Biochemist: The site on ThiS, a thiamine biosynthesis protein from Cloacibacillus sp. An23, mixes charged side chains, hydrophobic strands and a glycine tail that offers little but backbone. How can an antibody Fv satisfy all three?

The target: MRNLKIVLNGEAFDCPDGTTLLGLIRLRGLAPERVAAEAGGAIVRRSDFGSFVLSPGERVELVHFVGGG

The starting Fv: VH: QVQLQQSGPGLVKPSQTLSLTCGISGDSVSSSRVAWNWLRQSPSRGLEWLGRTYLLLQWLNDYAVSMKSRITINPDTSRNQFSLQLNSVTPEDTAVYYCARTTNPDPNNEIKQPIVWGRGTLVTVSS VL: QSVLTQPPSASGTPGQRVTISCSGSSSDIDPDSINWYQQVPGKPPKLLIYYNNKRPSGVSDRFSGSKSGTSASLAISGLQSEDEADYYCEALDLKRGSVVFGGGTKLTVL

Modelled complex:
Amino acid sequence: MRNLKIVLNGEAFDCPDGTTLLGLIRLRGLAPERVAAEAGGAIVRRSDFGSFVLSPGERVELVHFVGGG
Amino acid sequence: QVQLQQSGPGLVKPSQTLSLTCGISGDSVSSSRVAWNWLRQSPSRGLEWLGRTYLLLQWLNDYAVSMKSRITINPDTSRNQFSLQLNSVTPEDTAVYYCARTTNPDPNNEIKQPIVWGRGTLVTVSS
Amino acid sequence: QSVLTQPPSASGTPGQRVTISCSGSSSDIDPDSINWYQQVPGKPPKLLIYYNNKRPSGVSDRFSGSKSGTSASLAISGLQSEDEADYYCEALDLKRGSVVFGGGTKLTVL
Repeated sequence: MRNLKIVLNGEAFDCPDGTTLLGLIRLRGLAPERVAAEAGGAIVRRSDFGSFVLSPGERVELVHFVGGG
Repeated sequence: QVQLQQSGPGLVKPSQTLSLTCGISGDSVSSSRVAWNWLRQSPSRGLEWLGRTYLLLQWLNDYAVSMKSRITINPDTSRNQFSLQLNSVTPEDTAVYYCARTTNPDPNNEIKQPIVWGRGTLVTVSS
Repeated sequence: QSVLTQPPSASGTPGQRVTISCSGSSSDIDPDSINWYQQVPGKPPKLLIYYNNKRPSGVSDRFSGSKSGTSASLAISGLQSEDEADYYCEALDLKRGSVVFGGGTKLTVL
């Protein structure tokens, strides 16, 4: 049991150790193409979601676009 | 309860700039995890998404490719509103313009309508 | 020009099941994020279906969405007179990064 504890959109969230930002987005049931993300103190390019490995205590902000935008 | 209040002139001359404003009550334009959108609808072109602005570390914009050369969407934090400017308009820009707030729903949980729309503003481009 | 094609009209009688199709013209359309909207004349659109087949709370289970290969469908079962409206599909064009809408389908309840 290796849980990674992060702060996702201002709230505590547990995910498996080694989770990438892409993996996180998919765990939340979101389409990566409709997401803008900040992690590691910077905006993460969509092409980098799969290589961005989350750290303990990582602060992640996701903006998700459903419908009209 | 979030509400959007659109304002701006309903008649614009060709080659001028179309300017619309969307006031926000019940939320802040600076709220995280939301986006502030403009769309339009006309009989000839149907429903079109124009672009959005949102705050993620810094203010960001996404614009439809067809609109990039003419469009600007800006937040106004002091007035709690956001705006649309569309340059060099032609009669083909005549449409009902909508502002819309989209939220970051949790698709694993029950969600209510994640989109709040303004009532729409008819803008006619004519001499 | 819309990259999403819908029939311009559809009709049915109360109690029937009606489907409305939405076809993408290329593989550039994100297959996992097709949305459907209902628009009553004089009002802005309302989200009925997101991510192909999910309903926001408050939307009747008479509305359902599905996809097959290159097309998506909205189905309305138990047709009622208040379902008379325009229906739009919407998707993300992955190549352009743009939201695109279908041309709309006017549903008449006979």

Structural biologist: All the structures here are computer predictions, and the effects are calculated from their interfaces, not measured. Binder residues carry HC or LC, for heavy or light chain, and are numbered sequentially along each chain; unlabelled residues belong to the target. The parent is the best design so far.

Biochemist: LC N35 grazes R34, V66 and G67. What does LC N35W do?

Structural biologist: The modelled interaction gets weaker, and no reliable pose emerges. The indole may be too bulky beside the tail.

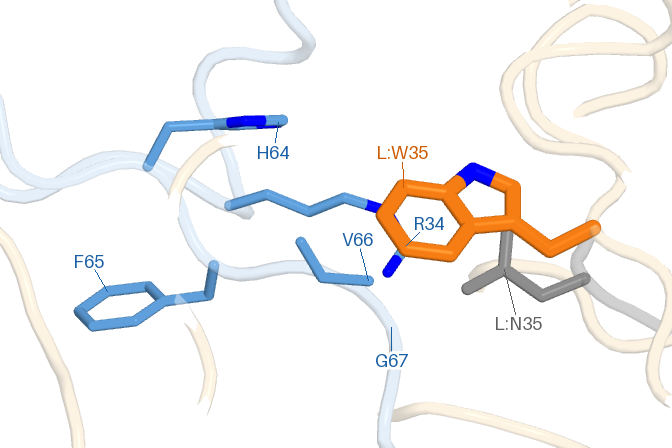
LC N35W near target R34, V66 and G67, with the old side chain gray, the new one orange and target residues blue. Only one of the repeated predictions is pictured each time, with dashes for its possible hydrogen bonds; some don't hold up in repeat predictions, and the text doesn't count them.

Biochemist: And HC P114K, where the proline just brushes V66?

Structural biologist: The predicted effect is strongly negative, with no dependable pose. Proline may be holding CDR-H3 in shape.

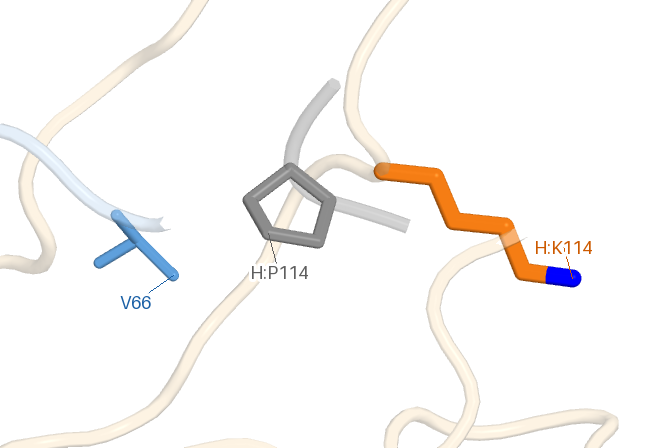
HC P114K, laid onto the parent's pose, with target V66.

Biochemist: HC L56 lies against A36, A37, E38, E61 and V63. What about HC L56I?

Structural biologist: That weakens the modelled interaction. Isoleucine reaches I43 but loses A37 and E61, so branching nearer the backbone probably fits these strands less well.

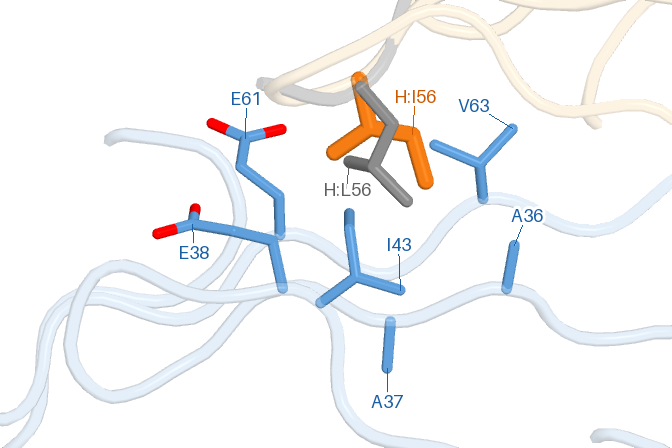
HC L56I with target A36, A37, E38, I43, E61 and V63.

Biochemist: Nearby, HC Y54 covers A36 and F65. How does HC Y54V fare?

Structural biologist: Its predicted effect is negative. Valine keeps F65 and meets V63 but gives up A36, apparently lacking the ring's reach.

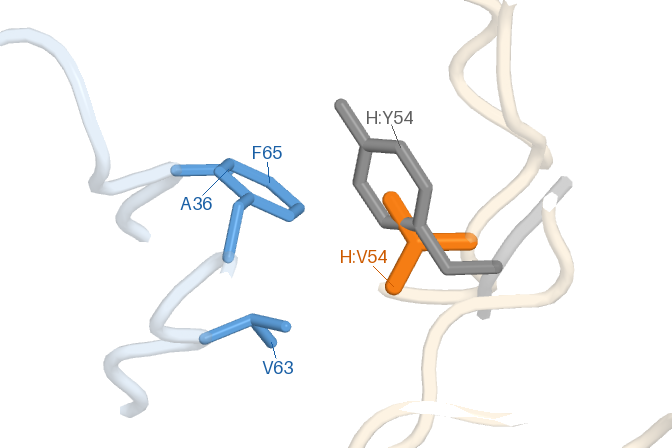
HC Y54V with target A36, V63 and F65.

Biochemist: LC V99 rests on the terminal G69. What happens with LC V99E?

Structural biologist: The modelled interaction gets stronger, and this becomes the parent. Glutamate forms a salt bridge with R34 and touches G67, while LC D30 no longer sits close to the like-charged E33. Better charge pairing plausibly outweighs two lost hydrogen bonds to the target's backbone.

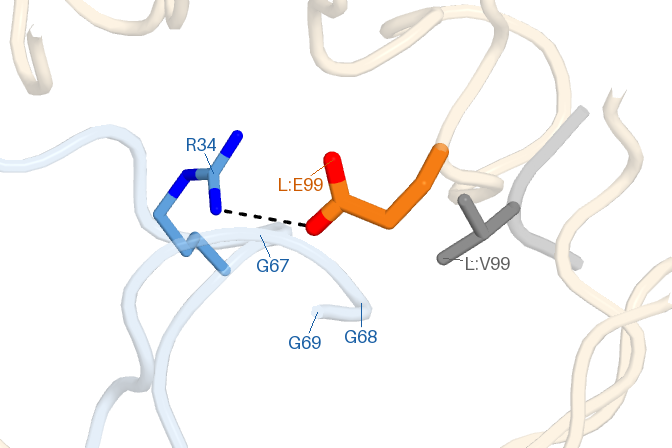
LC V99E with target R34, G67, G68 and G69.

Biochemist: HC A35 sits against F65. Suppose we take HC A35M?

Structural biologist: The predicted effect is negative. Methionine adds contact with V63, but HC L56 loses E61, hinting that the extra bulk displaces neighbours.

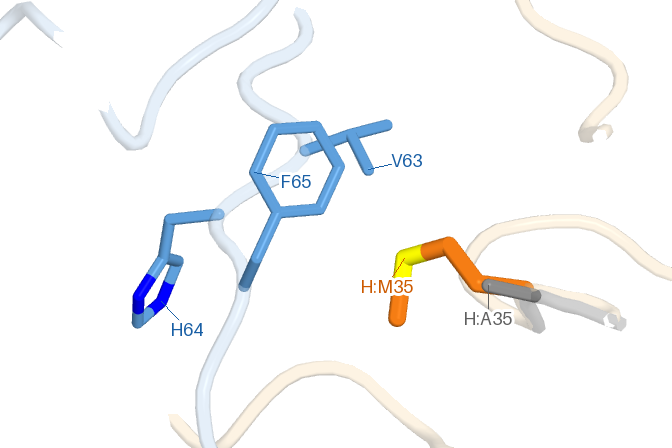
HC A35M with target V63, H64 and F65.

Biochemist: In this parent, HC L56 touches I43 as well as its earlier partners. What does HC L56I do here?

Structural biologist: The modelled interaction gets much weaker. Only A36, I43 and V63 stay in contact, and HC R33 loses its hydrogen bond to the N9 backbone. Again, shape seems to matter beyond hydrophobicity.

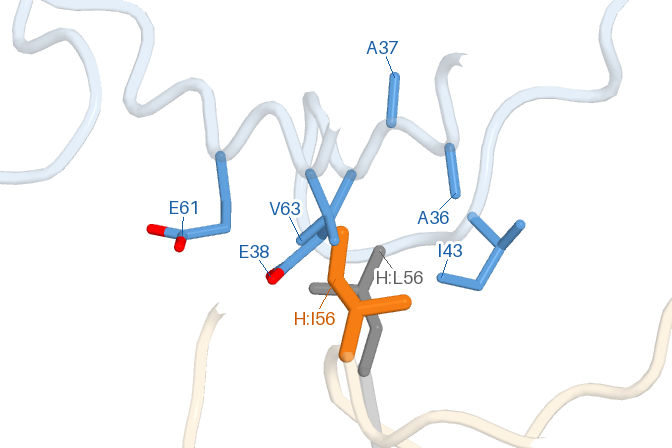
HC L56I with target A36, A37, E38, I43, E61 and V63.

Biochemist: That leucine's partners include E38 and E61. And HC L56R?

Structural biologist: A large negative effect is predicted. The binder adopts a different pose, with arginine pairing with E58 and contacting G40, F52, V53 and S55. The original patch probably cannot house it, despite the glutamates.

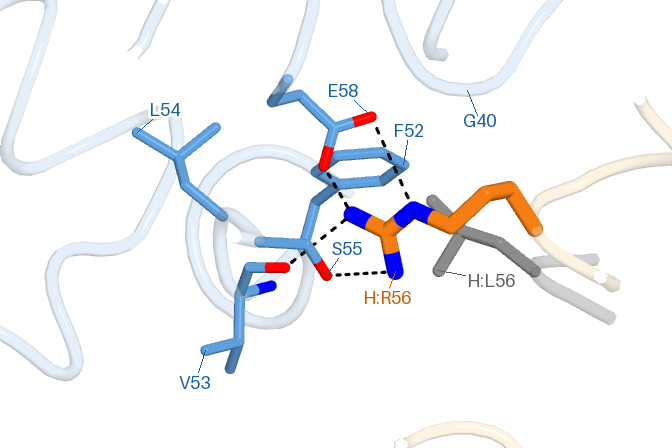
HC L56R, with the parent laid onto the new pose, near target G40, F52, V53, S55 and E58.

Biochemist: Take HC Y54Q + HC N104D. The tyrosine covers A36 and F65, and the asparagine leans on H64.

Structural biologist: Together they weaken the modelled interaction. Aspartate hydrogen-bonds to H64, but glutamine retains only F65, and HC R33 leaves N9. Neither mutation can be blamed alone.

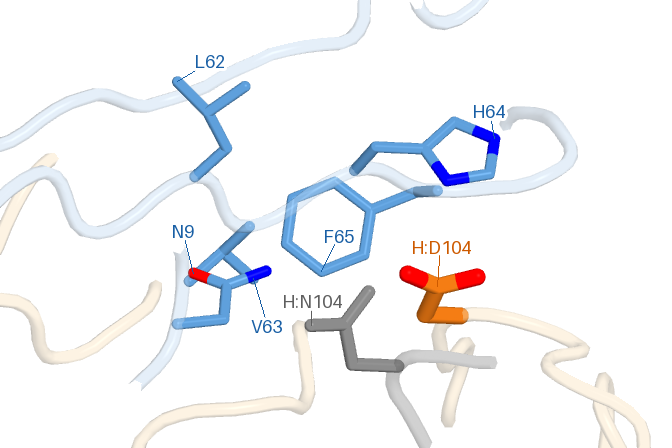
HC N104D with target L62, V63, H64 and F65.

Biochemist: What about HC Y54R + HC T103V, changing that tyrosine and a threonine whose backbone hydrogen-bonds to the V66 backbone?

Structural biologist: The predicted effect is sharply negative, and no trustworthy pose results. A charge against F65 could be costly, though the valine may contribute.

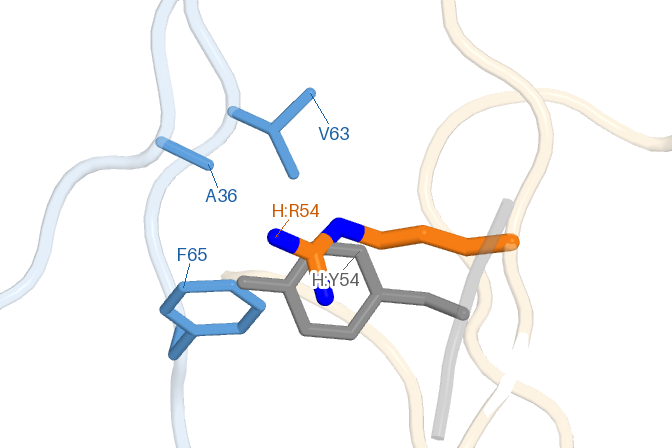
HC Y54R with target A36, V63 and F65.

Biochemist: HC Y54K + HC L56F replaces both residues that meet at A36. What follows?

Structural biologist: The modelled interaction becomes far weaker, without a credible pose. Added charge, added bulk or both may disrupt the packing.

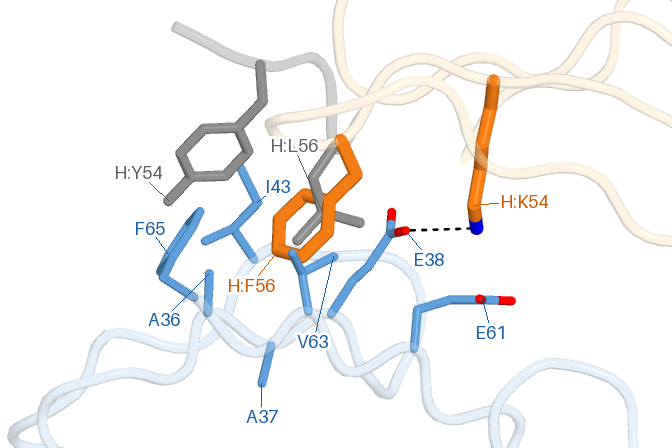
HC Y54K + HC L56F with target A36, E38, V63 and F65.

Biochemist: Back at the alanine on F65, what does HC A35R give?

Structural biologist: A strongly negative predicted effect, and no reliable placement. Together with the methionine result, that suggests little spare room.

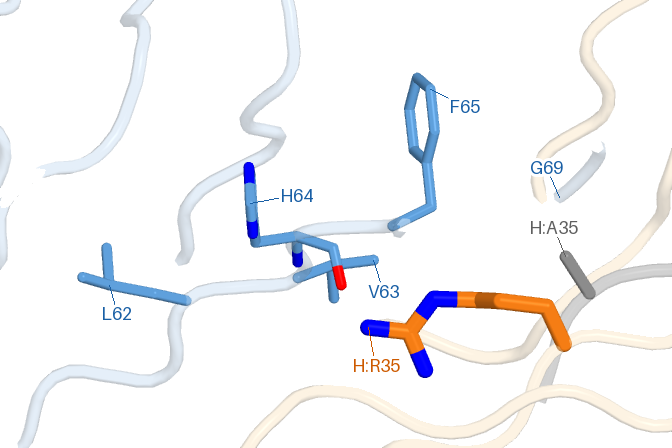
HC A35R with target V63, H64 and F65.

Biochemist: Consider HC L56Y + HC N109P, replacing the leucine on the strands and an asparagine that skims H64.

Structural biologist: The modelled interaction gets weaker. Tyrosine hydrogen-bonds to the E38 and E61 backbones but loses I43, proline makes no lasting contact, and HC R33 leaves N9. The new bonds seem not to repay the losses, whichever mutation causes them.

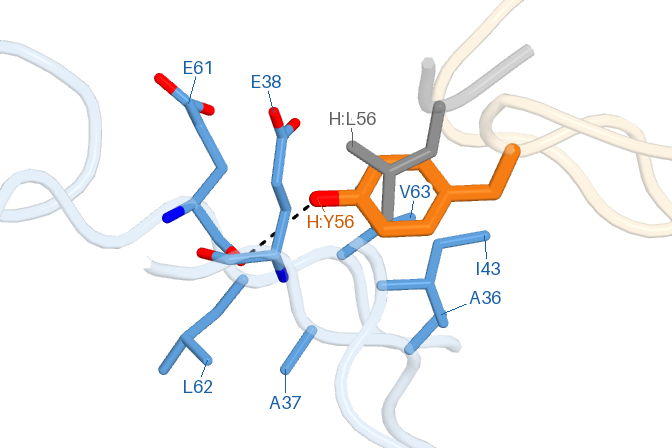
HC L56Y with target A36, A37, E38, E61 and V63.

Biochemist: LC L94 lies against E33. How about LC L94F?

Structural biologist: The predicted effect is negative. The ring still meets E33, while HC L56 loses E61 and LC Y51 loses packing against H64. A larger hydrophobe presumably offers a carboxylate little.

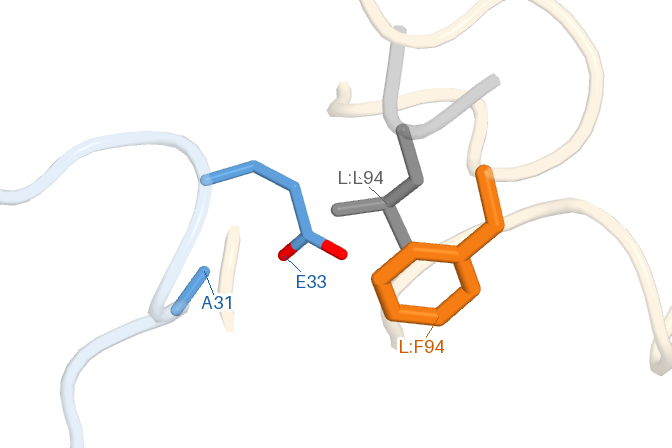
LC L94F with target A31 and E33.

Biochemist: And HC L56H, at the leucine spanning A36, E38 and V63?

Structural biologist: The modelled interaction weakens greatly, leaving no convincing pose. A flat, polar ring is probably a poor match for leucine's packing.

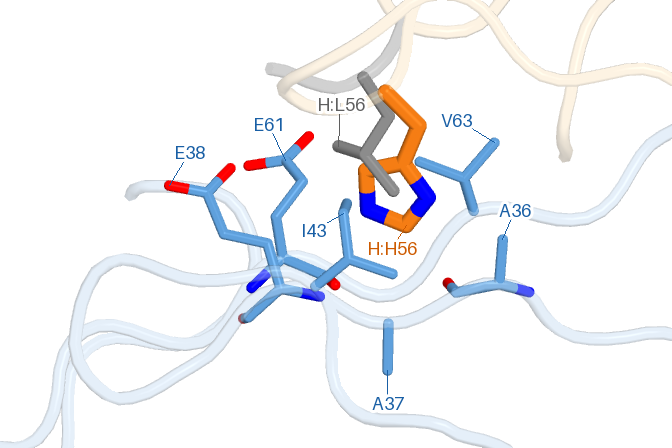
HC L56H, laid onto the parent's pose, with target A36, E38, E61 and V63.

Biochemist: Returning to the leucine beside E33, what does LC L94K do?

Structural biologist: Its predicted effect is positive, so the parent now carries it along with LC V99E. Lysine hardly contacts E33 and forms no salt bridge, so the local contacts don't explain the gain. Longer-range attraction may help, as may the restored hydrogen bond from the LC S33 backbone to R34.

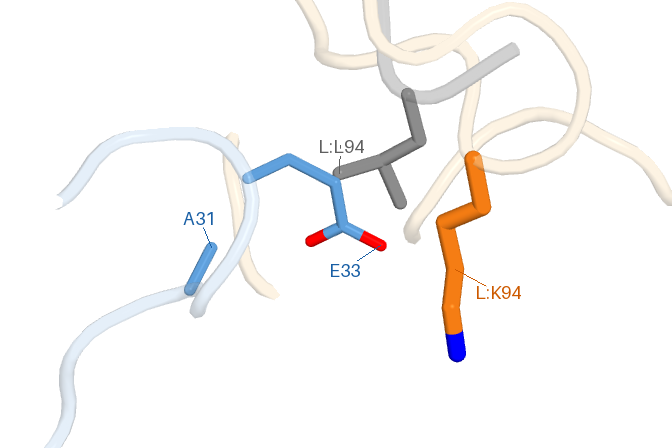
LC L94K with target A31 and E33.

Biochemist: What about LC S33D, at that very serine bonded to R34?

Structural biologist: The modelled interaction gets weaker. Aspartate makes a salt bridge with R34, but the backbone hydrogen bond goes, and LC Y51 loses L30 and its bond to A31. Those losses may outweigh the new pair.

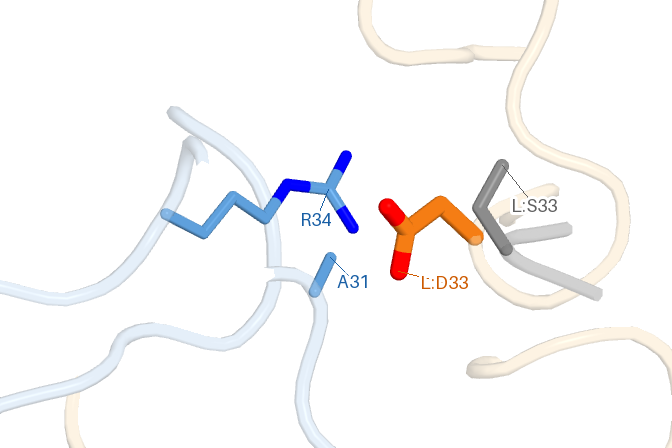
LC S33D with target A31 and R34.

Biochemist: And HC N104S + LC S33D, changing the asparagine on H64 and the serine bonded to R34?

Structural biologist: The pair strengthens the modelled interaction and is kept. Serine hydrogen-bonds to the H64 backbone and contacts F65, while aspartate holds R34 by both a salt bridge and the backbone bond. Since LC S33D alone is unfavorable, HC N104S appears to make the difference, perhaps by letting its loop sit closer. Its effect without the aspartate is unknown.

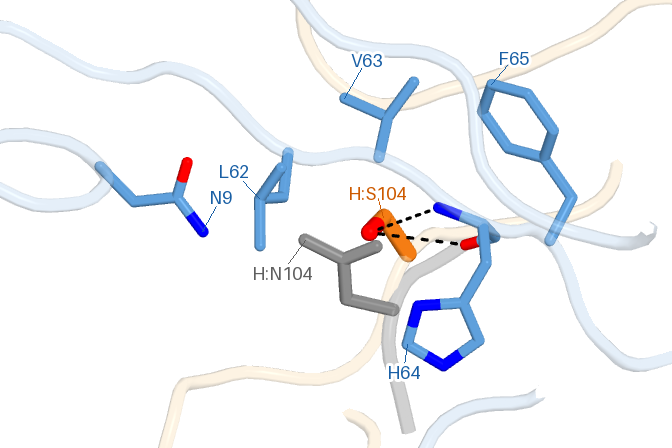
HC N104S with target L62, V63, H64 and F65.

Biochemist: Which design comes out best overall?

Structural biologist: That one, combining HC N104S + LC S33D + LC L94K + LC V99E. Its modelled interaction is far stronger than the starting design's, and its interface is predicted with confidence.

The final Fv: VH: QVQLQQSGPGLVKPSQTLSLTCGISGDSVSSSRVAWNWLRQSPSRGLEWLGRTYLLLQWLNDYAVSMKSRITINPDTSRNQFSLQLNSVTPEDTAVYYCARTTSPDPNNEIKQPIVWGRGTLVTVSS VL: QSVLTQPPSASGTPGQRVTISCSGSSSDIDPDDINWYQQVPGKPPKLLIYYNNKRPSGVSDRFSGSKSGTSASLAISGLQSEDEADYYCEALDKKRGSEVFGGGTKLTVL

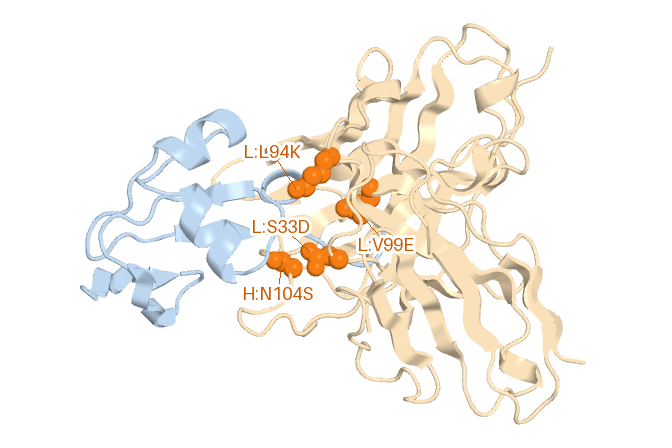
The whole final complex, with the target pale blue, the binder pale orange and side chains that differ from the start as orange spheres.

Biochemist: So what does this target want from a binder?

Structural biologist: The predictions favor close-fitting side chains on the patch around A36, V63 and F65: leucine at HC 56, tyrosine at HC 54 and a small residue at HC 35. The glycine tail lies between the chains, its backbone hydrogen-bonded by HC R52, HC W117, LC Y37 and LC E90, while HC R33 pairs with E61.

Around R34 they favor glutamate at LC 99, with aspartate at LC 33 favored only alongside serine at HC 104. Near E33, lysine at LC 94 does better than leucine or phenylalanine. They disfavor charge or extra bulk on the hydrophobic patch, even isoleucine at HC 56, as well as tryptophan at LC 35 and lysine in place of HC P114.